# A nanobody interface with a DUF2185 domain-containing protein

Target sequence: MNPWPFSDPPNIAVIANKNFFTGDNWIAYVSHDEDDGGWQFHGPESNPSESDMVLVSLASIAEHDPNVCALADLPLGWRAWRDTKESIWQRAPA

Starting nanobody sequence: DVQLQASGGGSVQAGGSLRLSCVASQNVFPSPNVGWYRQVPGSQRERVALIYYGRLLYAGSVEGRFTISRDNAKNSIYLQMNNLKPEDSAVYYCRAALEGSYWGQGTQVTVSS

Here is the predicted structure of the unmutated complex.
Amino acid sequence: MNPWPFSDPPNIAVIANKNFFTGDNWIAYVSHDEDDGGWQFHGPESNPSESDMVLVSLASIAEHDPNVCALADLPLGWRAWRDTKESIWQRAPA
Amino acid sequence: DVQLQASGGGSVQAGGSLRLSCVASQNVFPSPNVGWYRQVPGSQRERVALIYYGRLLYAGSVEGRFTISRDNAKNSIYLQMNNLKPEDSAVYYCRAALEGSYWGQGTQVTVSS
């Protein structure tokens, strides 16, 4: 078993969309928020208030989409995005 | 300068209830991102309940037991905590995200078995 790559505990609550887990949506946008220290995971839709948002564990995100683990070193106050679920993550300060 | 003051903590037996309040000195709670966090010493602060872009979000460990609410006329948010468990013991912090992050100083909740 690979070690857990994030500095955050696996059970920390992160903002996500329940549609990631039902099949037709994917994680396109990630933020590591400086102001509360937390993570957010969003789909390709442009307006987050229209999604079915939930709090889930960070571990459930990493289990669902292991490519998210490439962002384990994303600094506080940074964001990452990708154009398809197979694309390499792009990163910038938020 | 915005000040948030959290109150309503205390000691209760398991199965009990508490209601936390957070009052702001300015009107910050219409923000699209407000809520309650908690922290146990030595652990990272964690999200408990949020009002986030019109949605009520709850950590799985509290869903069905805790209810967040907002009263904009009183510049306040609340956390009703029912059926409390010892694992809910923590310092609870309120937060409003408006051009930055405003935090309350915390209120201690202690749940004995």

The target was a DUF2185 domain-containing protein from Pseudomonadota. Its site combined a hydrophobic strand surface (Ile15, Met53, Val54 and Leu55), bordered by Gln40, with an acidic cluster (Asp33, Asp35 and Asp36). A helical segment bearing Glu50 and Ser51 and the loop residues Asp8 to Ile12 lay at the edges.

In the starting binder, Tyr52 and Leu57 of CDR2 covered the hydrophobic surface. Framework Arg47 reached both that surface and the aspartates, which were also met by Tyr37, Arg95, Ser101 and Trp103. Residues are numbered sequentially along each chain, without an antibody numbering scheme.

All structures and effects were computed, by comparing predicted interfaces, and none was measured. Each round mutated the current lead, meaning the best design up to that point, and was judged against it.

## CDR2 and the hydrophobic strands

Round 1 put serine in place of the binder's Arg55, and predicted binding was improved. The arginine had only grazed the target's Glu50 and Ser51, forming no salt bridge despite the neighbouring acid. Serine made a hydrogen bond to the backbone of Glu50, probably a more useful contact than a long, flexible chain left loosely engaged. This variant became the current lead.

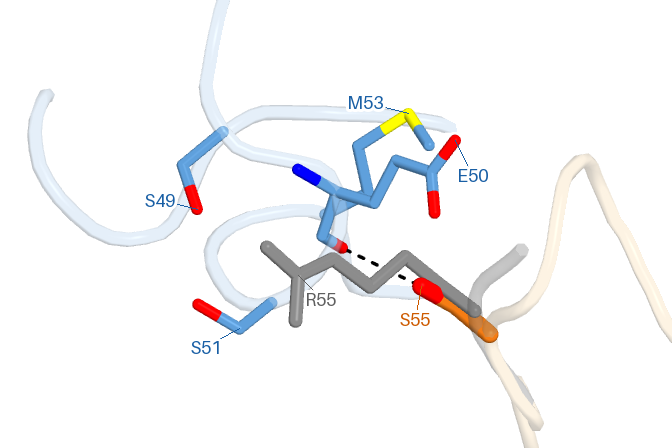
Serine (orange) in place of binder Arg55 (gray), with target residues including Glu50 and Ser51 in blue. In every panel, a dashed line is a polar contact in that particular model; the text counts only contacts that most of the models share.

With threonine in place of the binder's Tyr52 in round 2, the modelled interface deteriorated sharply. The tyrosine had rested on the target's Ile15 and Met53 and formed a hydrogen bond with Gln40. The variant could not be placed reliably on the target, perhaps because threonine can reproduce neither the ring's surface nor its reach.

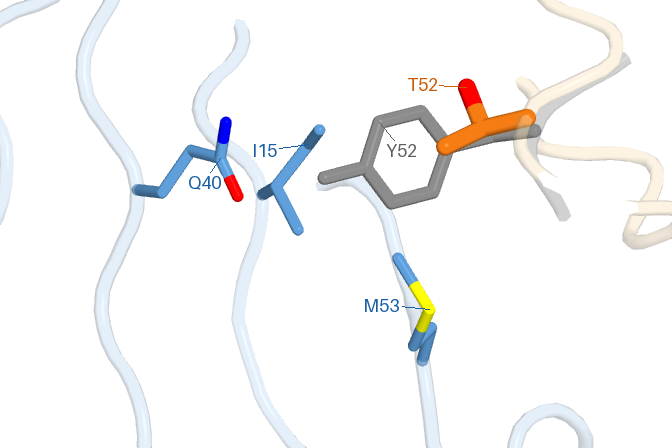
Threonine in place of binder Tyr52, with target Ile15, Gln40 and Met53.

Round 3 tested tryptophan in place of the binder's Tyr58, which reduced predicted binding. Both rings made only glancing contact with the target's Leu55, so the larger one added no useful packing. Elsewhere, binder Gln44 gained contact with target Pro9. These changes did not account for the loss.

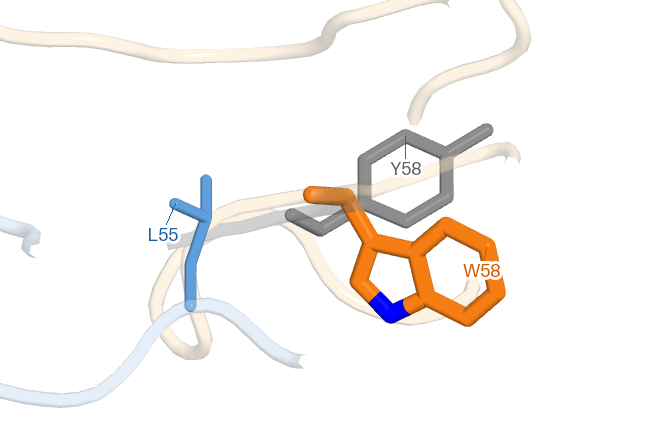
Tryptophan in place of binder Tyr58, with target Leu55.

In round 4, valine in place of the binder's Leu57 greatly reduced predicted binding. Leucine had lain across the target's Met53, Val54 and Leu55, whereas the valine variant had no dependable binding mode. Valine is also hydrophobic, but it branches right beside the backbone, a shape that may have fitted poorly against this strand.

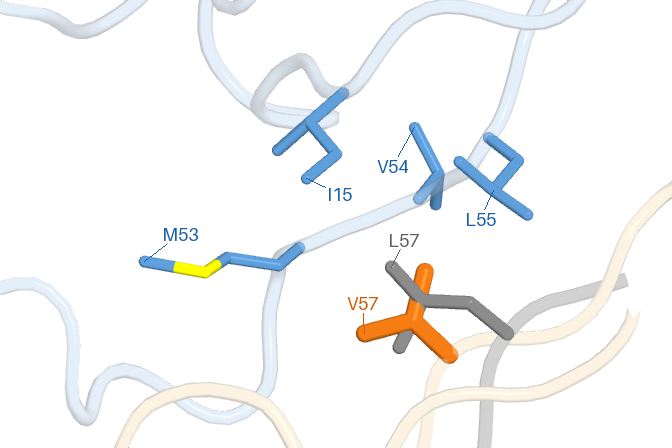
Valine in place of binder Leu57, with target Ile15, Met53, Val54 and Leu55.

Round 5 combined methionine in place of Tyr52 with valine in place of Leu57 in the binder, and the modelled interface again deteriorated severely. Both residues covering the target's Met53 had changed, and the arrangement of the complex became uncertain. Since valine alone had already done this, little could be inferred about methionine.

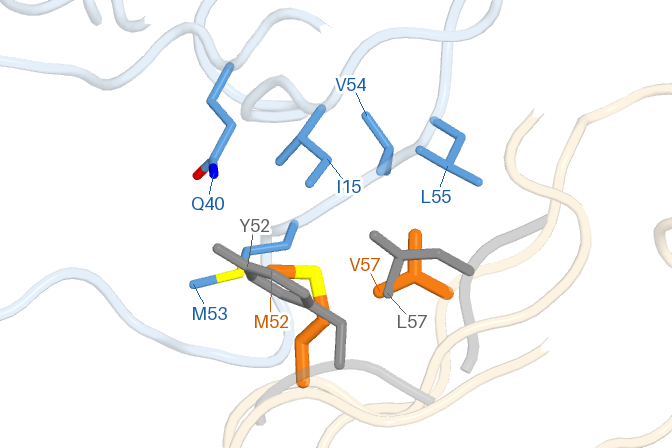
Methionine in place of binder Tyr52 and valine in place of Leu57, with target Ile15, Gln40 and Met53 to Leu55.

## CDR1 behind the binding face

Leucine in place of the binder's Val34, in round 6, improved the modelled interface. Neither side chain made persistent contact with the target, but new packing appeared elsewhere: binder Gln44 on target Pro9, binder Leu50 on target Leu55, and binder Tyr53 on target Glu50. The larger residue may have altered the nanobody's internal packing and so repositioned its binding face. Leu34 joined Ser55 in the current lead.

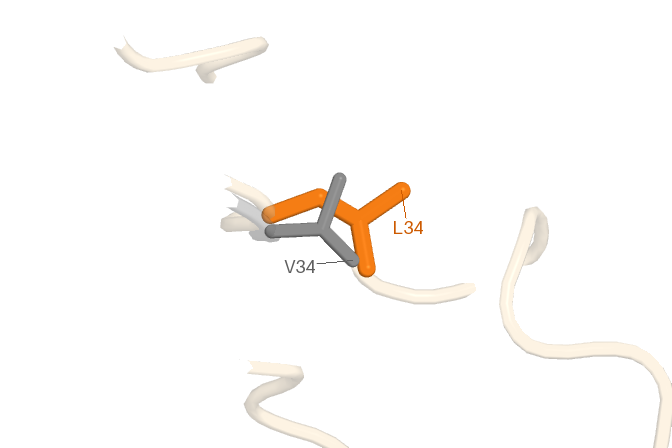
Leucine in place of binder Val34, with no target residue near enough to be drawn.

## CDR2 between Gln40 and the helical edge

Round 7 placed phenylalanine in place of the binder's Tyr52, and predicted binding was strongly reduced. The ring still packed against the target's Ile15 and Met53, but without a hydroxyl it made no hydrogen bond to Gln40. As that group is the only difference between the residues, a polar tip appeared to matter here, at least in this lead.

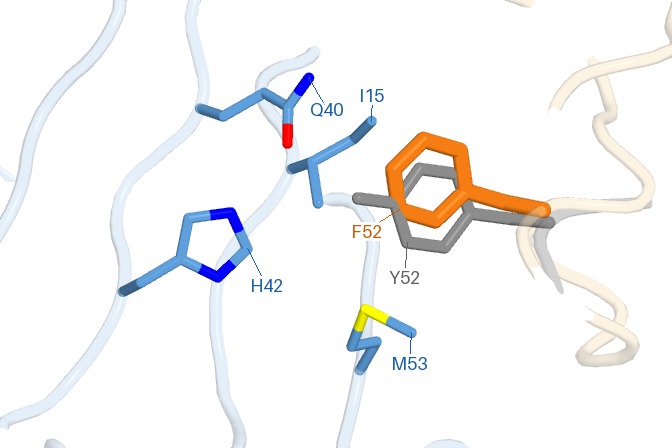
Phenylalanine in place of binder Tyr52, with target Ile15, Gln40, His42 and Met53.

For round 8, the binder received valine in place of Leu50 and arginine in place of Tyr58, with a large reduction in predicted binding. Leu50 had packed on the target's Ile15 and Leu55, while Tyr58 had only brushed Leu55. No reliable complex emerged. Either reshaping the hydrophobic contact or adding a charge beside it could have been responsible.

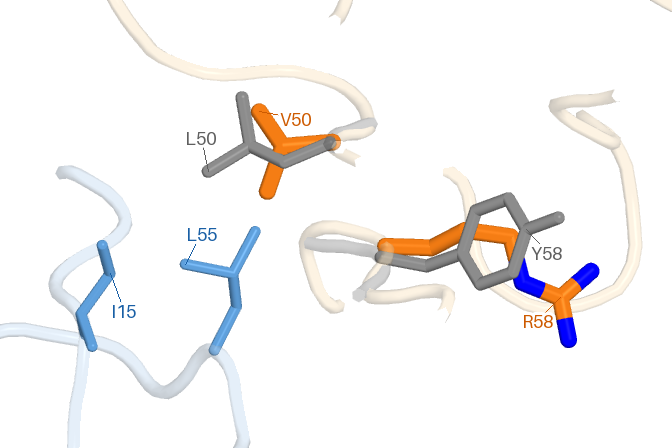
Valine in place of binder Leu50 and arginine in place of Tyr58, with target Ile15 and Leu55.

The modelled interface deteriorated markedly in round 9, with phenylalanine in place of Leu50 and glutamine in place of Tyr52 in the binder. Both original residues had leaned on the target's Ile15, and the variant's position was left unresolved. Phenylalanine may have crowded this surface, or glutamine may have been too polar to cover it.

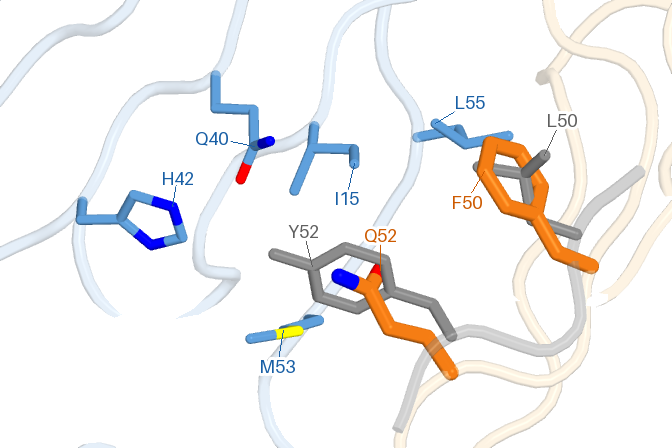
Phenylalanine in place of binder Leu50 and glutamine in place of Tyr52, with target Ile15, Gln40, Met53 and Leu55.

Round 10 paired tyrosine in place of the binder's Ser55 with isoleucine in place of Leu57, and predicted binding fell steeply. The serine had bonded to the backbone of target Glu50, and the leucine had covered Met53 to Leu55. The variant could not be positioned with confidence. Isoleucine shares valine's branching next to the backbone, which made it a plausible cause, although the mutations were not separated.

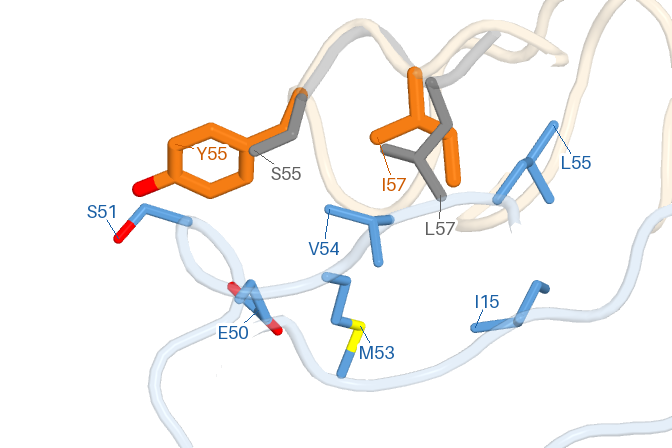
Tyrosine in place of binder Ser55 and isoleucine in place of Leu57, with target Glu50, Ser51 and Met53 to Leu55.

Leucine in place of the binder's Tyr52 greatly reduced predicted binding in round 11. Like phenylalanine, it kept the packing on the target's Ile15 and Met53 and lost the hydrogen bond to Gln40. Hydrophobic contact alone was apparently insufficient at this position.

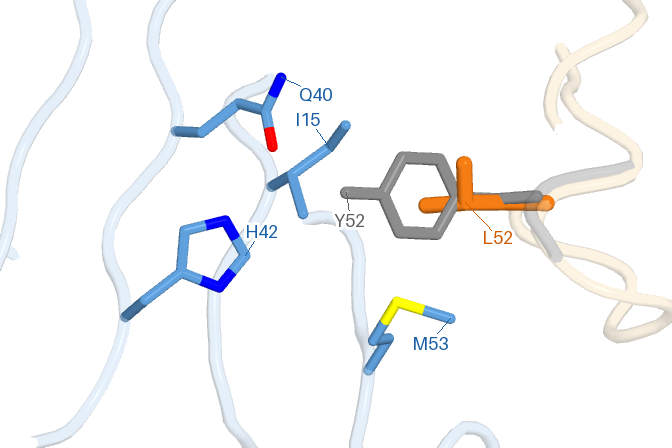
Leucine in place of binder Tyr52, with target Ile15, Gln40, His42 and Met53.

Round 12 introduced tryptophan in place of Tyr52 and, in the binder's CDR3, arginine in place of Ser101, and the modelled interface deteriorated severely. Ser101 had packed on the target's Asp35 and bonded to its backbone. Arginine could in principle pair with that aspartate, but the prediction gave no trustworthy arrangement in which to check. Extra bulk at either position may have interfered.

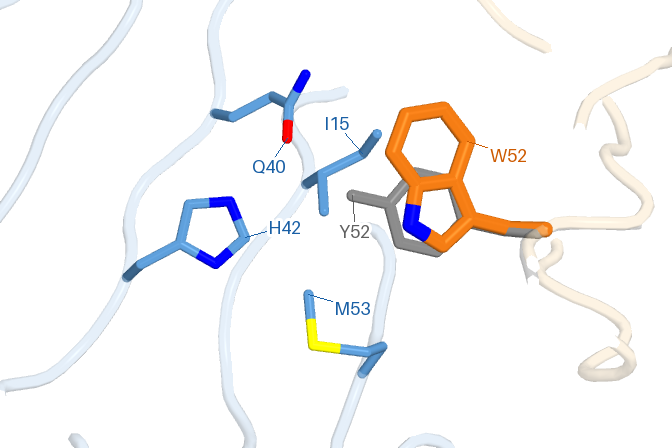
Tryptophan in place of binder Tyr52, with target Ile15, Gln40, His42 and Met53.

In round 13, leucine in place of Tyr53 and serine in place of Leu57 in the binder caused a large reduction in predicted binding. The tyrosine had lain against the target's Glu50 and the leucine against Met53 to Leu55, and no dependable complex was obtained after the change. A hydroxyl facing hydrophobic residues may have been unfavorable, but the loss of the neighbouring ring could also have contributed.

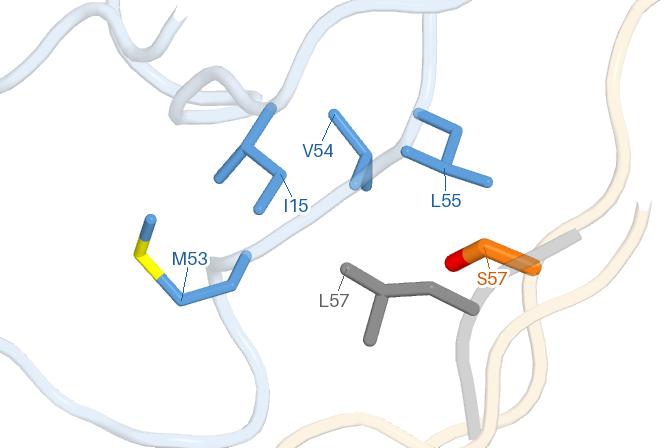
Serine in place of binder Leu57, with target Ile15, Met53, Val54 and Leu55.

Round 14 tested histidine in place of the binder's Tyr53 alone, and predicted binding was reduced. Packing against the target's Glu50 dwindled to a marginal contact. The smaller ring probably offered too little surface to the glutamate, and no salt bridge formed in compensation.

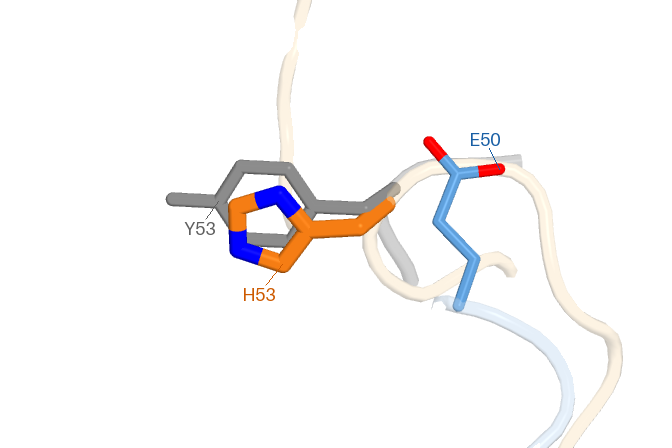
Histidine in place of binder Tyr53, with target Glu50.

## CDR1, CDR2 and CDR3 around the acidic cluster and helix

Round 15 put asparagine in place of Pro30 and glutamate in place of Asn33 in the binder's CDR1, and the modelled interface improved. Neither original residue had held a steady contact, nor did Asn30, while Glu33 brought a negative charge near the target's Asp36, normally a liability. Binder Arg47 lost its salt bridge with target Asp33 and gained a hydrogen bond to the backbone of Ala13. The contacts gave no clear explanation, and neither mutation could be credited alone. Both were carried forward.

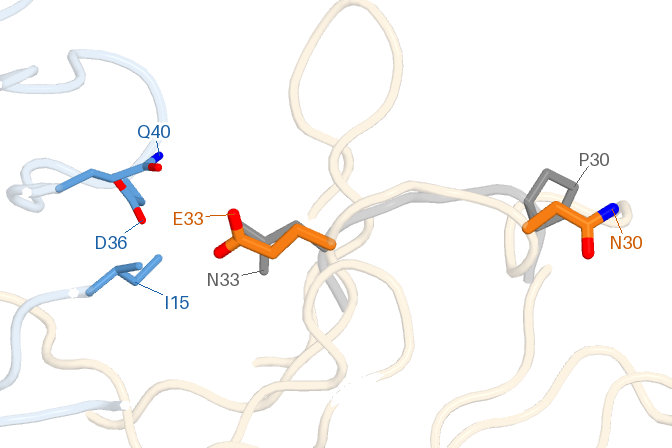
Asparagine in place of binder Pro30 and glutamate in place of Asn33, with target Ile15, Asp36 and Gln40.

With tyrosine in place of Ser55 and lysine in place of Ala97 in the binder, round 16 improved predicted binding. Tyr55 gave up the serine's backbone hydrogen bond but extended the packing from the target's Glu50 to Ser51. In CDR3, where alanine had made no lasting contact, Lys97 formed a salt bridge with target Asp35. Either change may have helped, and both entered the current lead. That tyrosine was accommodated here also pointed toward isoleucine as the difficulty in round 10.

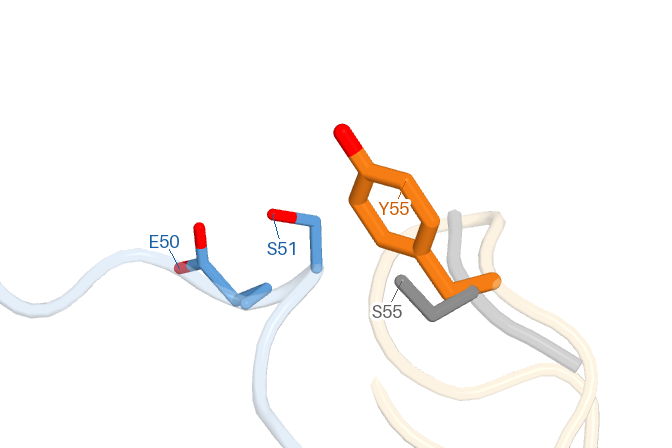
Tyrosine in place of binder Ser55, with target Glu50 and Ser51.

## The CDR2 contacts with Ile15 and Met53

Round 17 combined proline in place of the binder's Leu50 with arginine in place of Tyr52, and the modelled interface deteriorated sharply. In the current lead, both residues packed on the target's Ile15, with Leu50 also reaching Leu55 and Tyr52 reaching Met53. The variant had no well-defined placement. Proline may have distorted the binder's strand, and arginine would have set a charge against a hydrophobic surface.

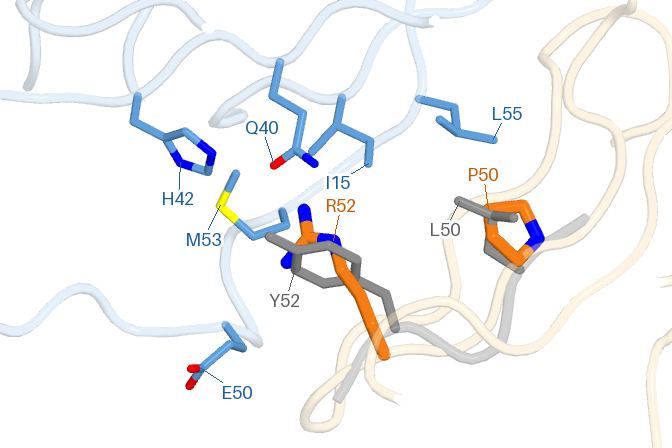
Proline in place of binder Leu50 and arginine in place of Tyr52, laid onto the earlier design's pose, with target Ile15, Gln40, Met53 and Leu55.

In round 18, alanine in place of the binder's Leu57 reduced predicted binding. It still packed on the target's Met53 and Leu55 but no longer reached Val54. The loss was milder than with valine, although in a different lead, suggesting that an ill-fitting branch cost more than simply shortening the side chain.

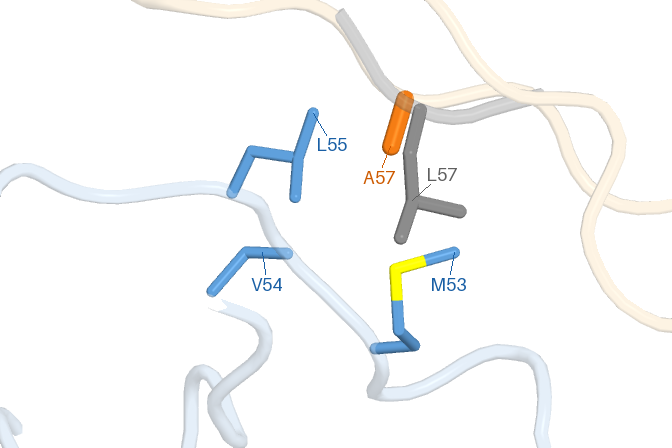
Alanine in place of binder Leu57, with target Met53, Val54 and Leu55.

## The complete interface

The best design was that of round 16, which differed from the start by Asn30, Glu33, Leu34, Tyr55 and Lys97. Its predicted binding was greatly improved over the starting nanobody, and its interface was modelled with confidence. The target's Gln40 now formed a hydrogen bond with binder Glu33 and no longer with Tyr52, so that particular tyrosine bond was not indispensable.

Final nanobody sequence: DVQLQASGGGSVQAGGSLRLSCVASQNVFNSPELGWYRQVPGSQRERVALIYYGYLLYAGSVEGRFTISRDNAKNSIYLQMNNLKPEDSAVYYCRAKLEGSYWGQGTQVTVSS

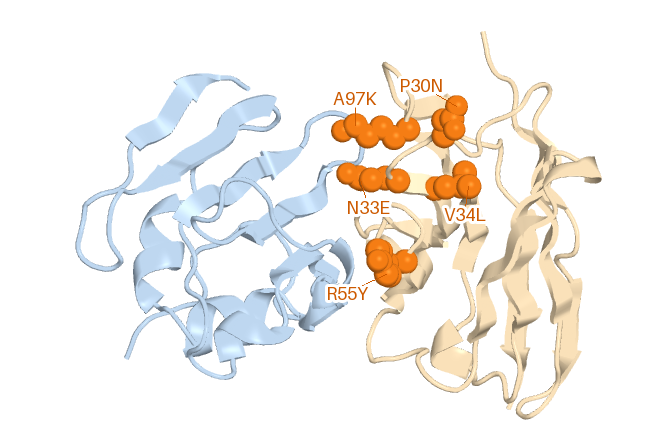
The final complex, with the target in pale blue, the binder in pale orange and side chains differing from the start as orange spheres.

On the target's Ile15 and Met53 to Leu55, the predictions favored close coverage by binder Leu50, Tyr52 and Leu57, with a polar partner for Gln40 nearby. Every variant replacing Tyr52 fared much worse, even with phenylalanine. Position 57 favored leucine over smaller or beta-branched residues, while Leu50 was only ever changed alongside another position. Behind this face, leucine was preferred to valine at position 34.

At the target's Asp35 and Asp36, the favored design supplied positive charges from Arg47, Arg95 and Lys97, hydrogen bonds from Tyr37 and Ser101, and packing from Trp103. Framework Gln44 and Glu46 met the target's Asp8 to Ile12 loop. Most of these positions were never varied, so their roles rested on modelled contacts alone.

Along the target's Glu50 and Ser51, the predictions favored tyrosine at binder position 53, and either serine or, together with Lys97, tyrosine at 55. They argued against arginine at 55, histidine at 53 and tryptophan at 58, and most strongly against reshaping the CDR2 residues that covered the hydrophobic strands.